The target is the toxin component of a toxin-antitoxin system.

Target sequence: MTFDWNNEKNIMLKRDRNISFERIIIAIEQDSLLDILEHPNKEKYPNQILLLIEIDRYVYVVPCVLENDVCFLKTIFPSRKYTAKYLDFKGEENEY

Starting nanobody, numbered sequentially: EVQLVESGGGVVQPGGSLRLSCAASGFLVSRKTMYWYRQAAGIERELIASISVGGRTRYVDSVKGRFTISRDNSENTMYLQMNSLRAEDTGLYYCAAPGPGFYEPSDSDYWGQGTLVTVSS

Structure prediction before any mutation:
């Protein structure tokens, strides 16, 4: 699997969210991929997936399109709900 | 249809070992983070170990160094090797996997029926 992305989007992610697509690649290489979720409407969106990535004990969601073994990364956003679901281990309690 | 079936539970003396298996169908164990939980009588089910898609493992402190989670992708099966068993490890052991969510996490997950581990002298 190879990865690609829009360079202008990557610049915006670094500026606005202090994260980058390169950081996602590093995390995947460090075994931090938690799940690969497929879009439920496969008829209309057959190649859309989400990568769930752990970085610094938090889950980031990476929507992407997978075609011909190329995964095009669209954006990166943190998720409190996915963090709770995947990383709610003893001793890692969420506040609220 | 997704199914998880645990096996390998039994009666063992303190200090003994068991290997639990979780055979999966309806999805590939290589494509989901998977979990082992246990439930002692009168206590809520607790998460004890996980293995990510990339192979990163995590354990609660009470089992670290004694339990090892692993998987065999060719058999589509996850394992829990339990060594140096103690009386407090007695309980019903479940494997679990996250349910299907895309825009939001699913409210439900996949669970097996459990396999009983009894550690007694």
């Amino acid at each position: 699997m190879t990865f690609d992305w829009n360079n202008e989007k990557n610049i915006m992610l670094k500026r606005d969210r202090n994260i980058s697509f390169e950081r996602i690649i590093i995390a995947i290489e460090q075994d931090s991929l938690l799940d690969i979720l497929e879009h439920p409407n496969k008829e209309k969106y057959p190649n859309q997936i989400l990568l769930l990535i752990e970085i610094d004990r938090y889950v980031y969601v990476v929507p992407c399109v997978l075609e011909n073994d190329v995964c095009f990364l669209k954006t990166i956003f943190p998720s409190r709900k996915y963090t709770a679901k995947y990383l709610d281990f003893k001793g890692e309690e969420n506040e609220y | 249809e997704v199914q998880l079936v645990e096996s390998g539970g039994g009666v063992v003396q303190p200090g003994g070992s068991l290997r639990l298996s979780c055979a999966a169908s309806g999805f590939l164990v290589s494509r989901k983070t998977m979990y082992w939980y246990r439930q002692a009588a009168g206590i809520e089910r607790e998460l004890i170990a996980s293995i990510s898609v990339g192979g990163r493992t995590r354990y609660v402190d009470s089992v670290k160094g004694r339990f090892t989670i692993s998987r065999d992708n060719s058999e589509n099966t996850m394992y829990l090797q339990m060594n140096s068993l103690r009386a407090e490890d007695t309980g019903l052991y479940y494997c679990a996997a996250p349910g299907p969510g895309f825009y939001e996490p699913s409210d439900s997950d996949y669970w097996g029926q459990g396999t009983l581990v009894t550690v007694s002298s």

All structures and outcomes described here are computed predictions, not measurements.

## Mutant 1: P105F

Pro105, in the nanobody's CDR3, rests against the toxin's helical residues Lys81, Tyr82 and Lys85. P105F is predicted to diminish binding, so the starting design remains the incumbent, or best so far. No reliable pose emerges; phenylalanine may be too bulky, or the loop may need proline's rigidity.

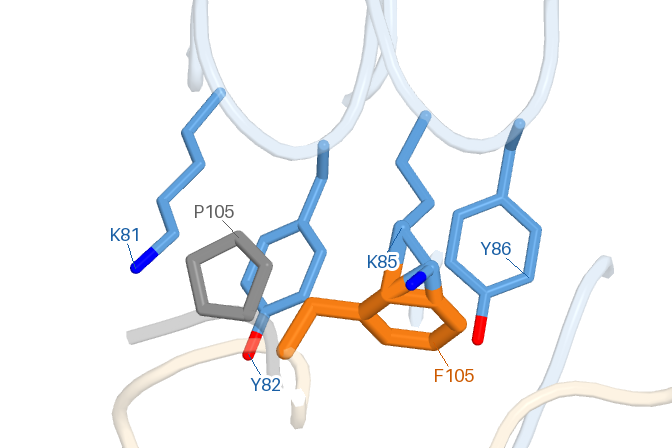
P105F (old side chain gray, new orange) is shown with toxin Lys81, Tyr82, Lys85 and Tyr86 (blue). In every panel, a dashed line is a polar contact in that particular model; the description keeps to bonds found in a majority of the models.

## Mutant 2: F102L

F102L shrinks a CDR3 side chain that touches toxin Leu37 through Pro40 and Gln48 through Leu50. Predicted binding is reduced, and Phe102 stays. The mutant cannot be placed confidently, but leucine plausibly covers this broad patch less well than a flat ring.

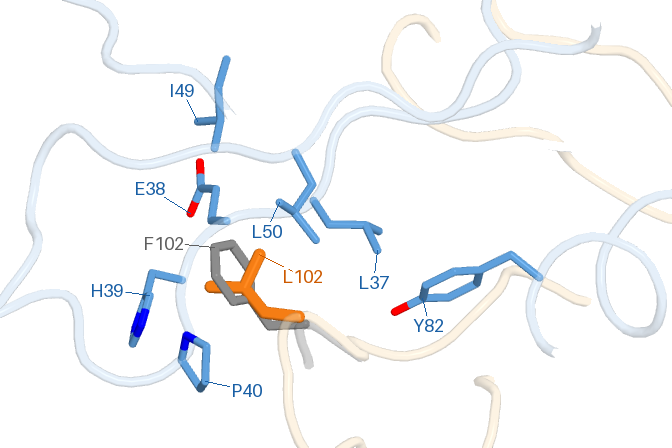
F102L is shown with toxin Leu37 through Pro40, Ile49, Leu50 and Tyr82.

## Mutant 3: F102M

F102M offers the same patch a flexible methionine in place of the ring. This is expected to hurt binding and is not kept. The pose is again uncertain, though the result suggests that hydrophobicity alone is insufficient here.

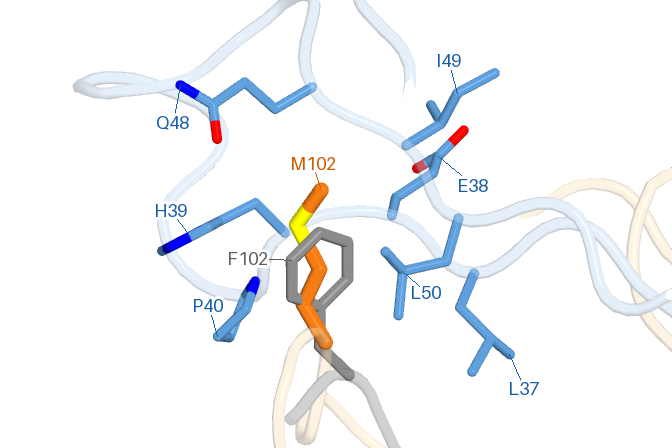
F102M appears beside toxin Leu37 through Pro40 and Gln48 through Leu50.

## Mutant 4: D109S

D109S removes the CDR3 carboxylate that forms a salt bridge with toxin Lys85. Predicted binding is essentially unchanged, and the incumbent stands. Ser109 and the backbone of neighboring Ser108 both hydrogen-bond to that lysine, perhaps compensating for the lost charge pair.

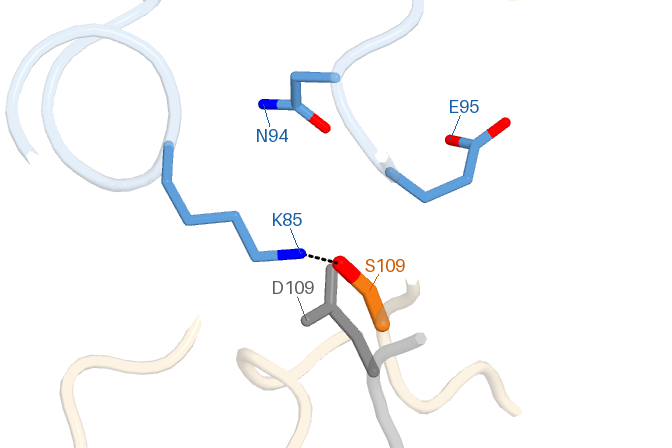
D109S is shown with toxin Lys85, Asn94 and Glu95.

## Mutant 5: V53A

Val53 in CDR2 lies against toxin Leu33 and Leu34, sharing a backbone hydrogen bond with the former. V53A is predicted to boost binding and becomes the incumbent.

Alanine preserves these contacts. Elsewhere, nanobody Arg31 now touches toxin Ile36, and nanobody Tyr103 trades its hydrogen bond to toxin His39 for packing against Leu50 and Phe77, while some contact with toxin Gln48 and Phe89 is lost. A smaller side chain may let the whole nanobody settle differently.

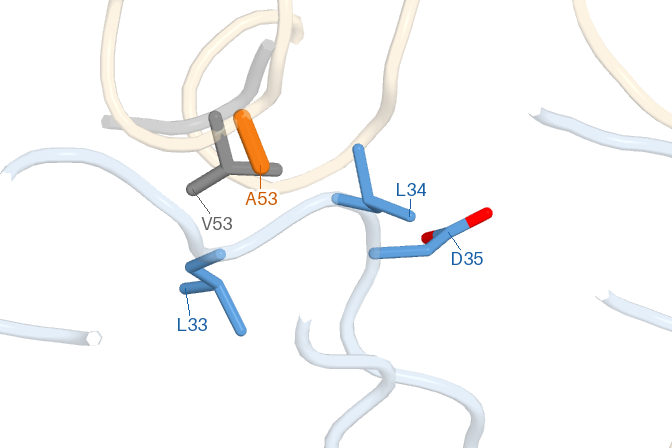
V53A appears beside toxin Leu33, Leu34 and Asp35.

## Mutant 6: R56S and R58S

In CDR2, Arg56 hydrogen-bonds to toxin Ser32 and the Gln30 backbone, while Arg58 pairs with toxin Glu54 and touches Phe89. Replacing both with serine brings a large predicted loss, so the arginines stay. No dependable pose results. Serine probably lacks the necessary reach or charge, although this mutant cannot apportion the blame.

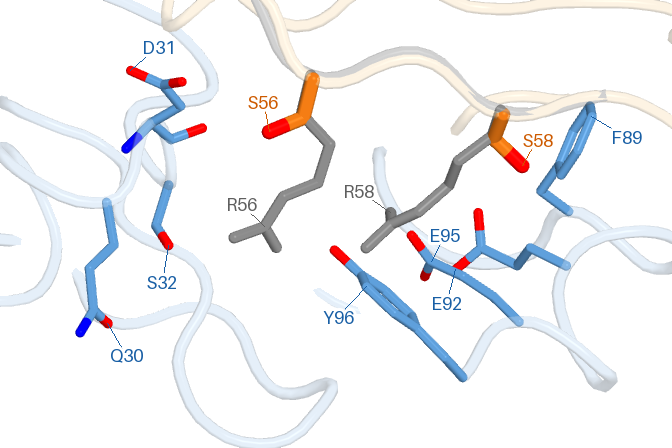
R56S and R58S are overlaid on the earlier pose, near toxin Gln30, Asp31, Ser32 and Phe89.

## Mutant 7: R31V and P105I

R31V alters a CDR1 residue that touches toxin Ile36 and bonds to its backbone; P105I replaces the proline against toxin Lys81, Tyr82 and Lys85. Together they are expected to hurt binding, and neither is retained.

Both new residues keep those contacts, and hydrogen bonds form to toxin Tyr82 and Tyr86, but nanobody Glu104 loses its salt bridge to toxin Lys81. A shift in CDR3 could explain the loss, though either mutation may be responsible.

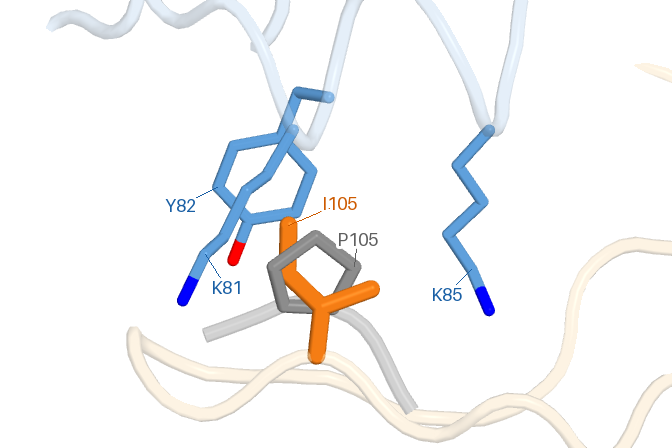
P105I is shown with toxin Lys81, Tyr82 and Lys85.

## Mutant 8: G54K

G54K adds a long, charged side chain where the CDR2 backbone hydrogen-bonds to that of toxin Leu33. Predicted binding is sharply reduced, and Gly54 stays. With no trustworthy pose, the cause is uncertain: lysine may not fit, or the loop may require backbone angles that favor glycine.

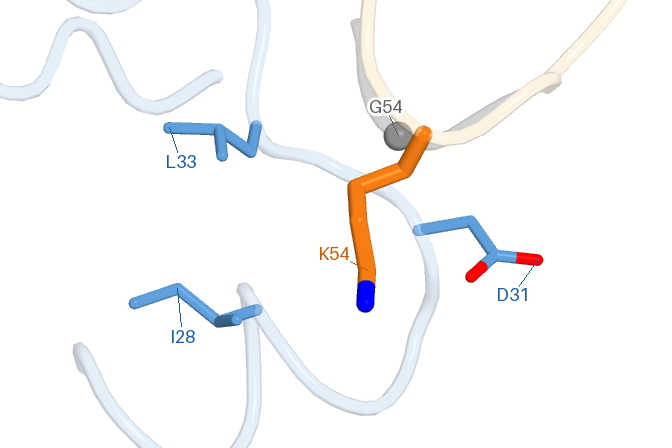
G54K appears beside toxin Ile28, Asp31 and Leu33.

## Mutant 9: F102L with Ala53

F102L returns in the Ala53 background, where the ring covers toxin Leu37 through Pro40, Ile49 and Leu50. It again gives a predicted loss and is dropped. Leucine is modelled against toxin Lys81 and Tyr82 instead, and nanobody Gly99 bonds to toxin Lys85, suggesting that the ring normally anchors CDR3 on its patch.

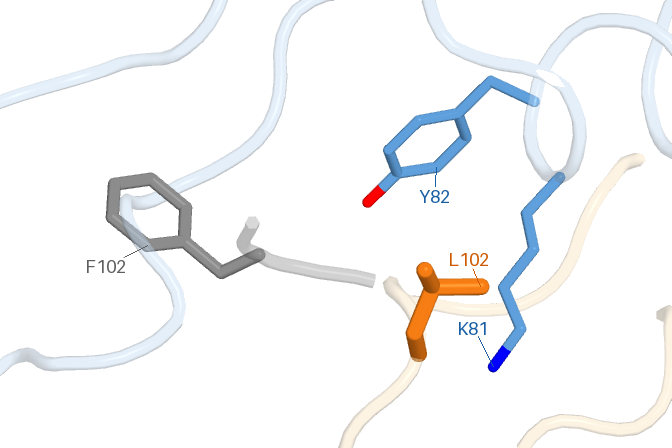
F102L is shown with toxin Lys81 and Tyr82, the old nanobody overlaid on the new pose.

## Mutant 10: T33L and P100A

T33L replaces a CDR1 threonine that hydrogen-bonds to the backbone of toxin Leu34 and touches Tyr86; P100A changes a CDR3 proline with no persistent toxin contact. The pair is predicted to boost binding greatly, and both enter the incumbent.

Nanobody Leu33 packs against toxin Asp35 and Tyr86, its backbone bonding to Asp35, while Ala100 still lacks a steady partner. CDR2 also adjusts, with Ser52 and Ala53 gaining hydrogen bonds to the backbones of toxin Leu33 and Leu34, respectively. Leucine may better fill the space between the toxin's strand and helix, but neither mutation is tested alone.

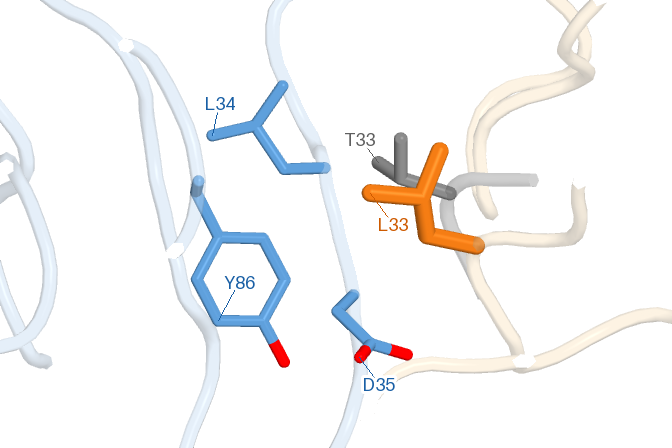
T33L is shown with toxin Leu34, Asp35 and Tyr86.

## Mutant 11: R31N

Nanobody Arg31 now forms a salt bridge with toxin Glu38 besides contacting Ile36. R31N leaves predicted binding about the same and is not adopted. Asparagine retains the packing and backbone bond to Ile36, so the salt bridge appears dispensable.

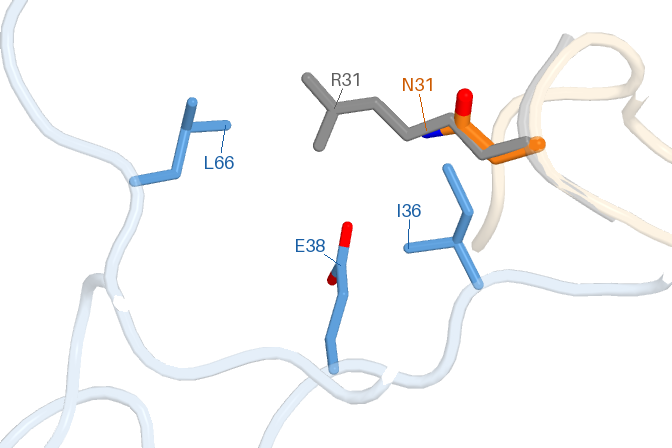
R31N appears beside toxin Ile36, Glu38 and Leu66.

## Mutant 12: R58L

R58L substitutes a hydrophobic residue for the CDR2 arginine, here paired with toxin Glu54 and Glu93. The predicted loss is large, and the incumbent holds. No convincing pose is found, but these acidic surroundings probably favor a positive charge.

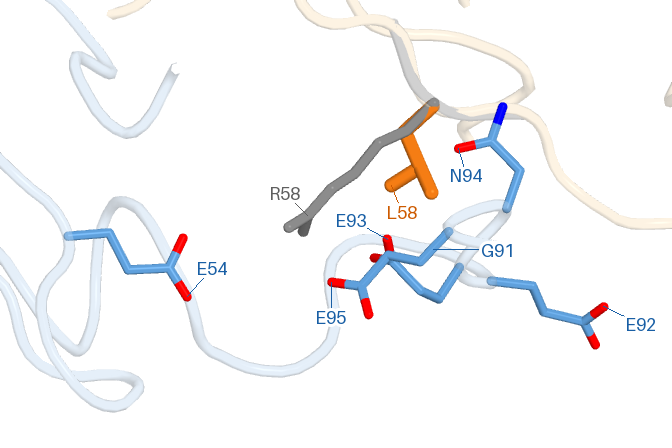
R58L is overlaid on the earlier pose, near toxin Glu54 and Gly91 through Glu95.

## Mutant 13: R56Y

Nanobody Arg56 bonds to the backbone of toxin Gln30 and lies against Asp31. R56Y is expected to hurt binding severely and is discarded. Its placement is unresolved; a rigid, neutral ring may be unable to mimic arginine's flexible hydrogen bonding beside an acidic residue.

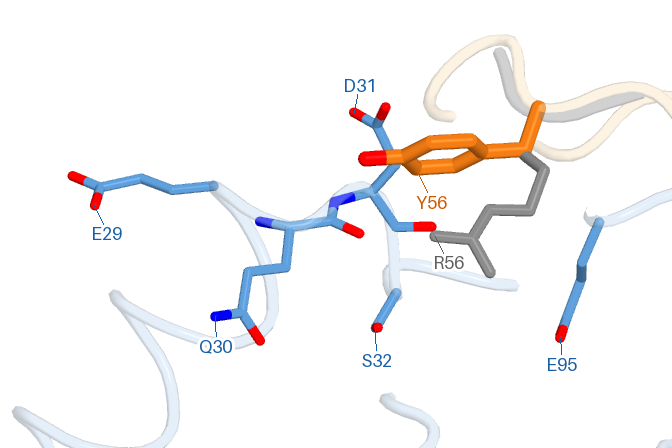
R56Y is overlaid on the earlier pose, near toxin Glu29 through Ser32 and Glu95.

## Mutant 14: L33I

L33I moves the branch point of the CDR1 side chain touching toxin Asp35 and Tyr86. Predicted binding is roughly unchanged, so leucine stays. Isoleucine keeps these contacts and adds a backbone bond to toxin Leu34, suggesting that either shape serves at this size.

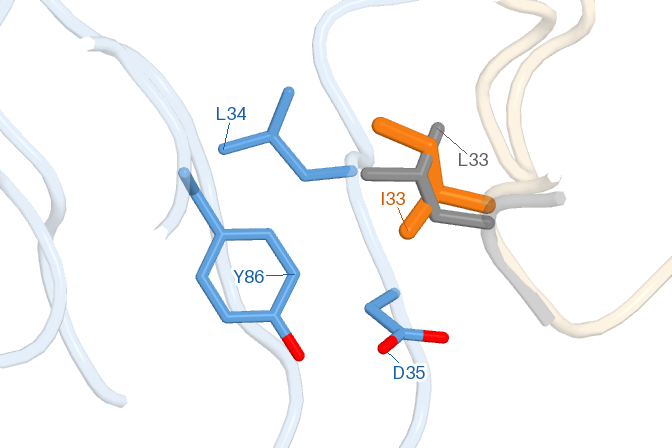
L33I is shown with toxin Leu34, Asp35 and Tyr86.

## Mutant 15: L33V

L33V shortens the same side chain against toxin Asp35 and Tyr86. It is predicted to diminish binding greatly and is rejected. Valine still touches Tyr86 and bonds to the toxin Leu34 backbone, but loses Asp35, much like the original threonine's arrangement. Nanobody Tyr103 also leaves toxin Leu50 and Phe77. Since isoleucine is tolerated, insufficient length is a likelier cause than branching.

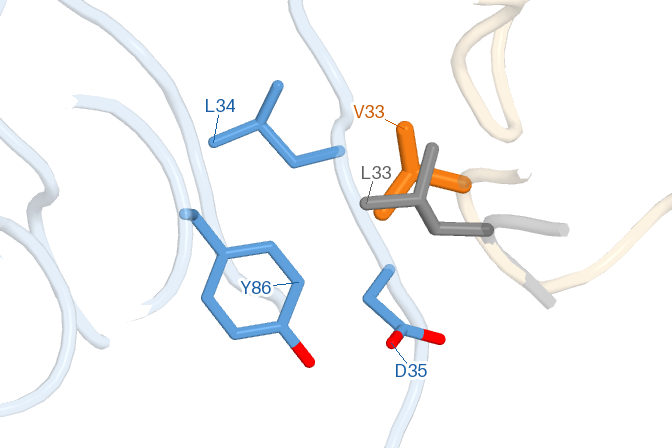
L33V appears beside toxin Leu34, Asp35 and Tyr86.

## Mutant 16: L33K and Y35E

L33K puts lysine where leucine meets toxin Asp35 and Tyr86, while Y35E replaces a CDR1 tyrosine with no consistent contact. The predicted effect is neutral, and neither is carried forward. Lysine keeps leucine's contacts and bonds to the Tyr86 backbone, though CDR3 loses some contacts. Its long aliphatic stem may stand in for leucine, but the contribution of Y35E cannot be separated.

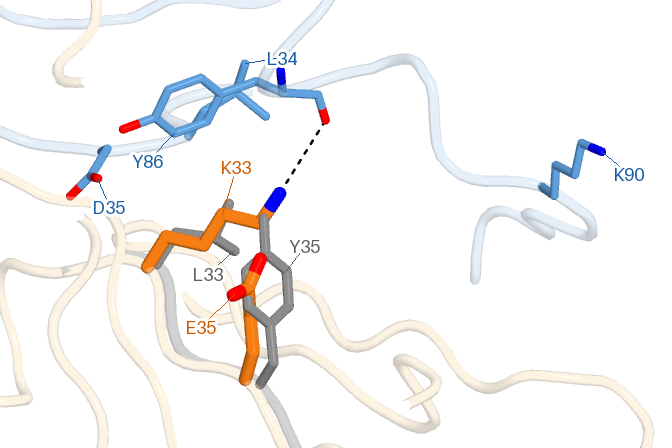
L33K and Y35E are shown with toxin Leu34, Asp35, Tyr86 and Lys90.

## Mutant 17: K32R

Lys32 in CDR1 lies against toxin Asp35 and forms a salt bridge with it. With K32R, predicted binding is improved, and the mutant becomes the incumbent. Arginine keeps the bridge and also reaches toxin Leu37, as does nanobody Ala100, while nanobody Ala53 gains contact with toxin Ile36. The broader guanidinium group probably adds packing without sacrificing charge.

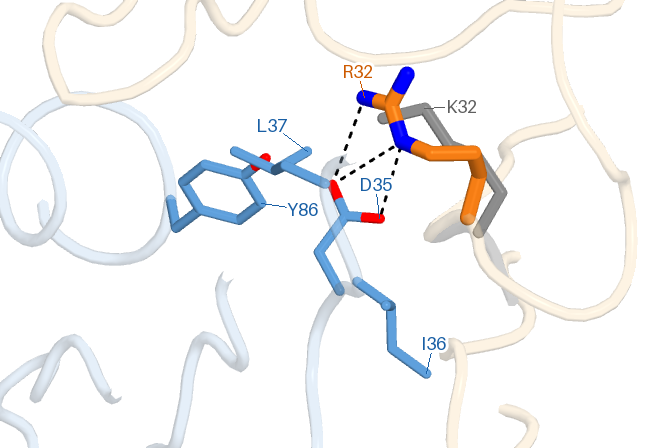
K32R appears beside toxin Asp35, Ile36, Leu37 and Tyr86.

## What the toxin favors in a binder

The best design combines K32R, T33L, V53A and P100A, giving a confidently modelled interface and a large predicted gain over the start.

Final sequence: EVQLVESGGGVVQPGGSLRLSCAASGFLVSRRLMYWYRQAAGIERELIASISAGGRTRYVDSVKGRFTISRDNSENTMYLQMNSLRAEDTGLYYCAAPGAGFYEPSDSDYWGQGTLVTVSS

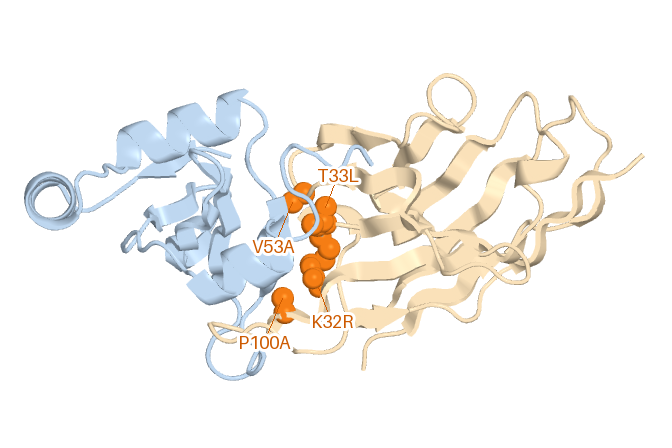
The final complex is shown with the toxin pale blue, the nanobody pale orange and the mutated side chains as orange spheres.

The predictions favor a nanobody whose CDR1 and CDR2 hydrogen-bond along the backbone of toxin Leu33 through Ile36. In CDR1, they prefer arginine at position 32 and a side chain at 33 long enough to contact both toxin Asp35 and Tyr86, such as leucine or isoleucine. In CDR2, they favor small residues, alanine at 53 and glycine at 54, followed by arginines at 56 and 58. The modelled partners of Arg58 vary, ending with toxin Tyr96, so its exact role is less certain. In CDR3, they favor the aromatic Phe102 on the patch around toxin Leu37 and Leu50, and Pro105 against the helix.

The charges at nanobody positions 31 and 109 each appear optional. The changes to avoid, by these predictions, are shortening residue 33 to valine, placing a bulky residue at 54, removing either CDR2 arginine, exchanging Phe102 for a nonaromatic side chain, and enlarging Pro105.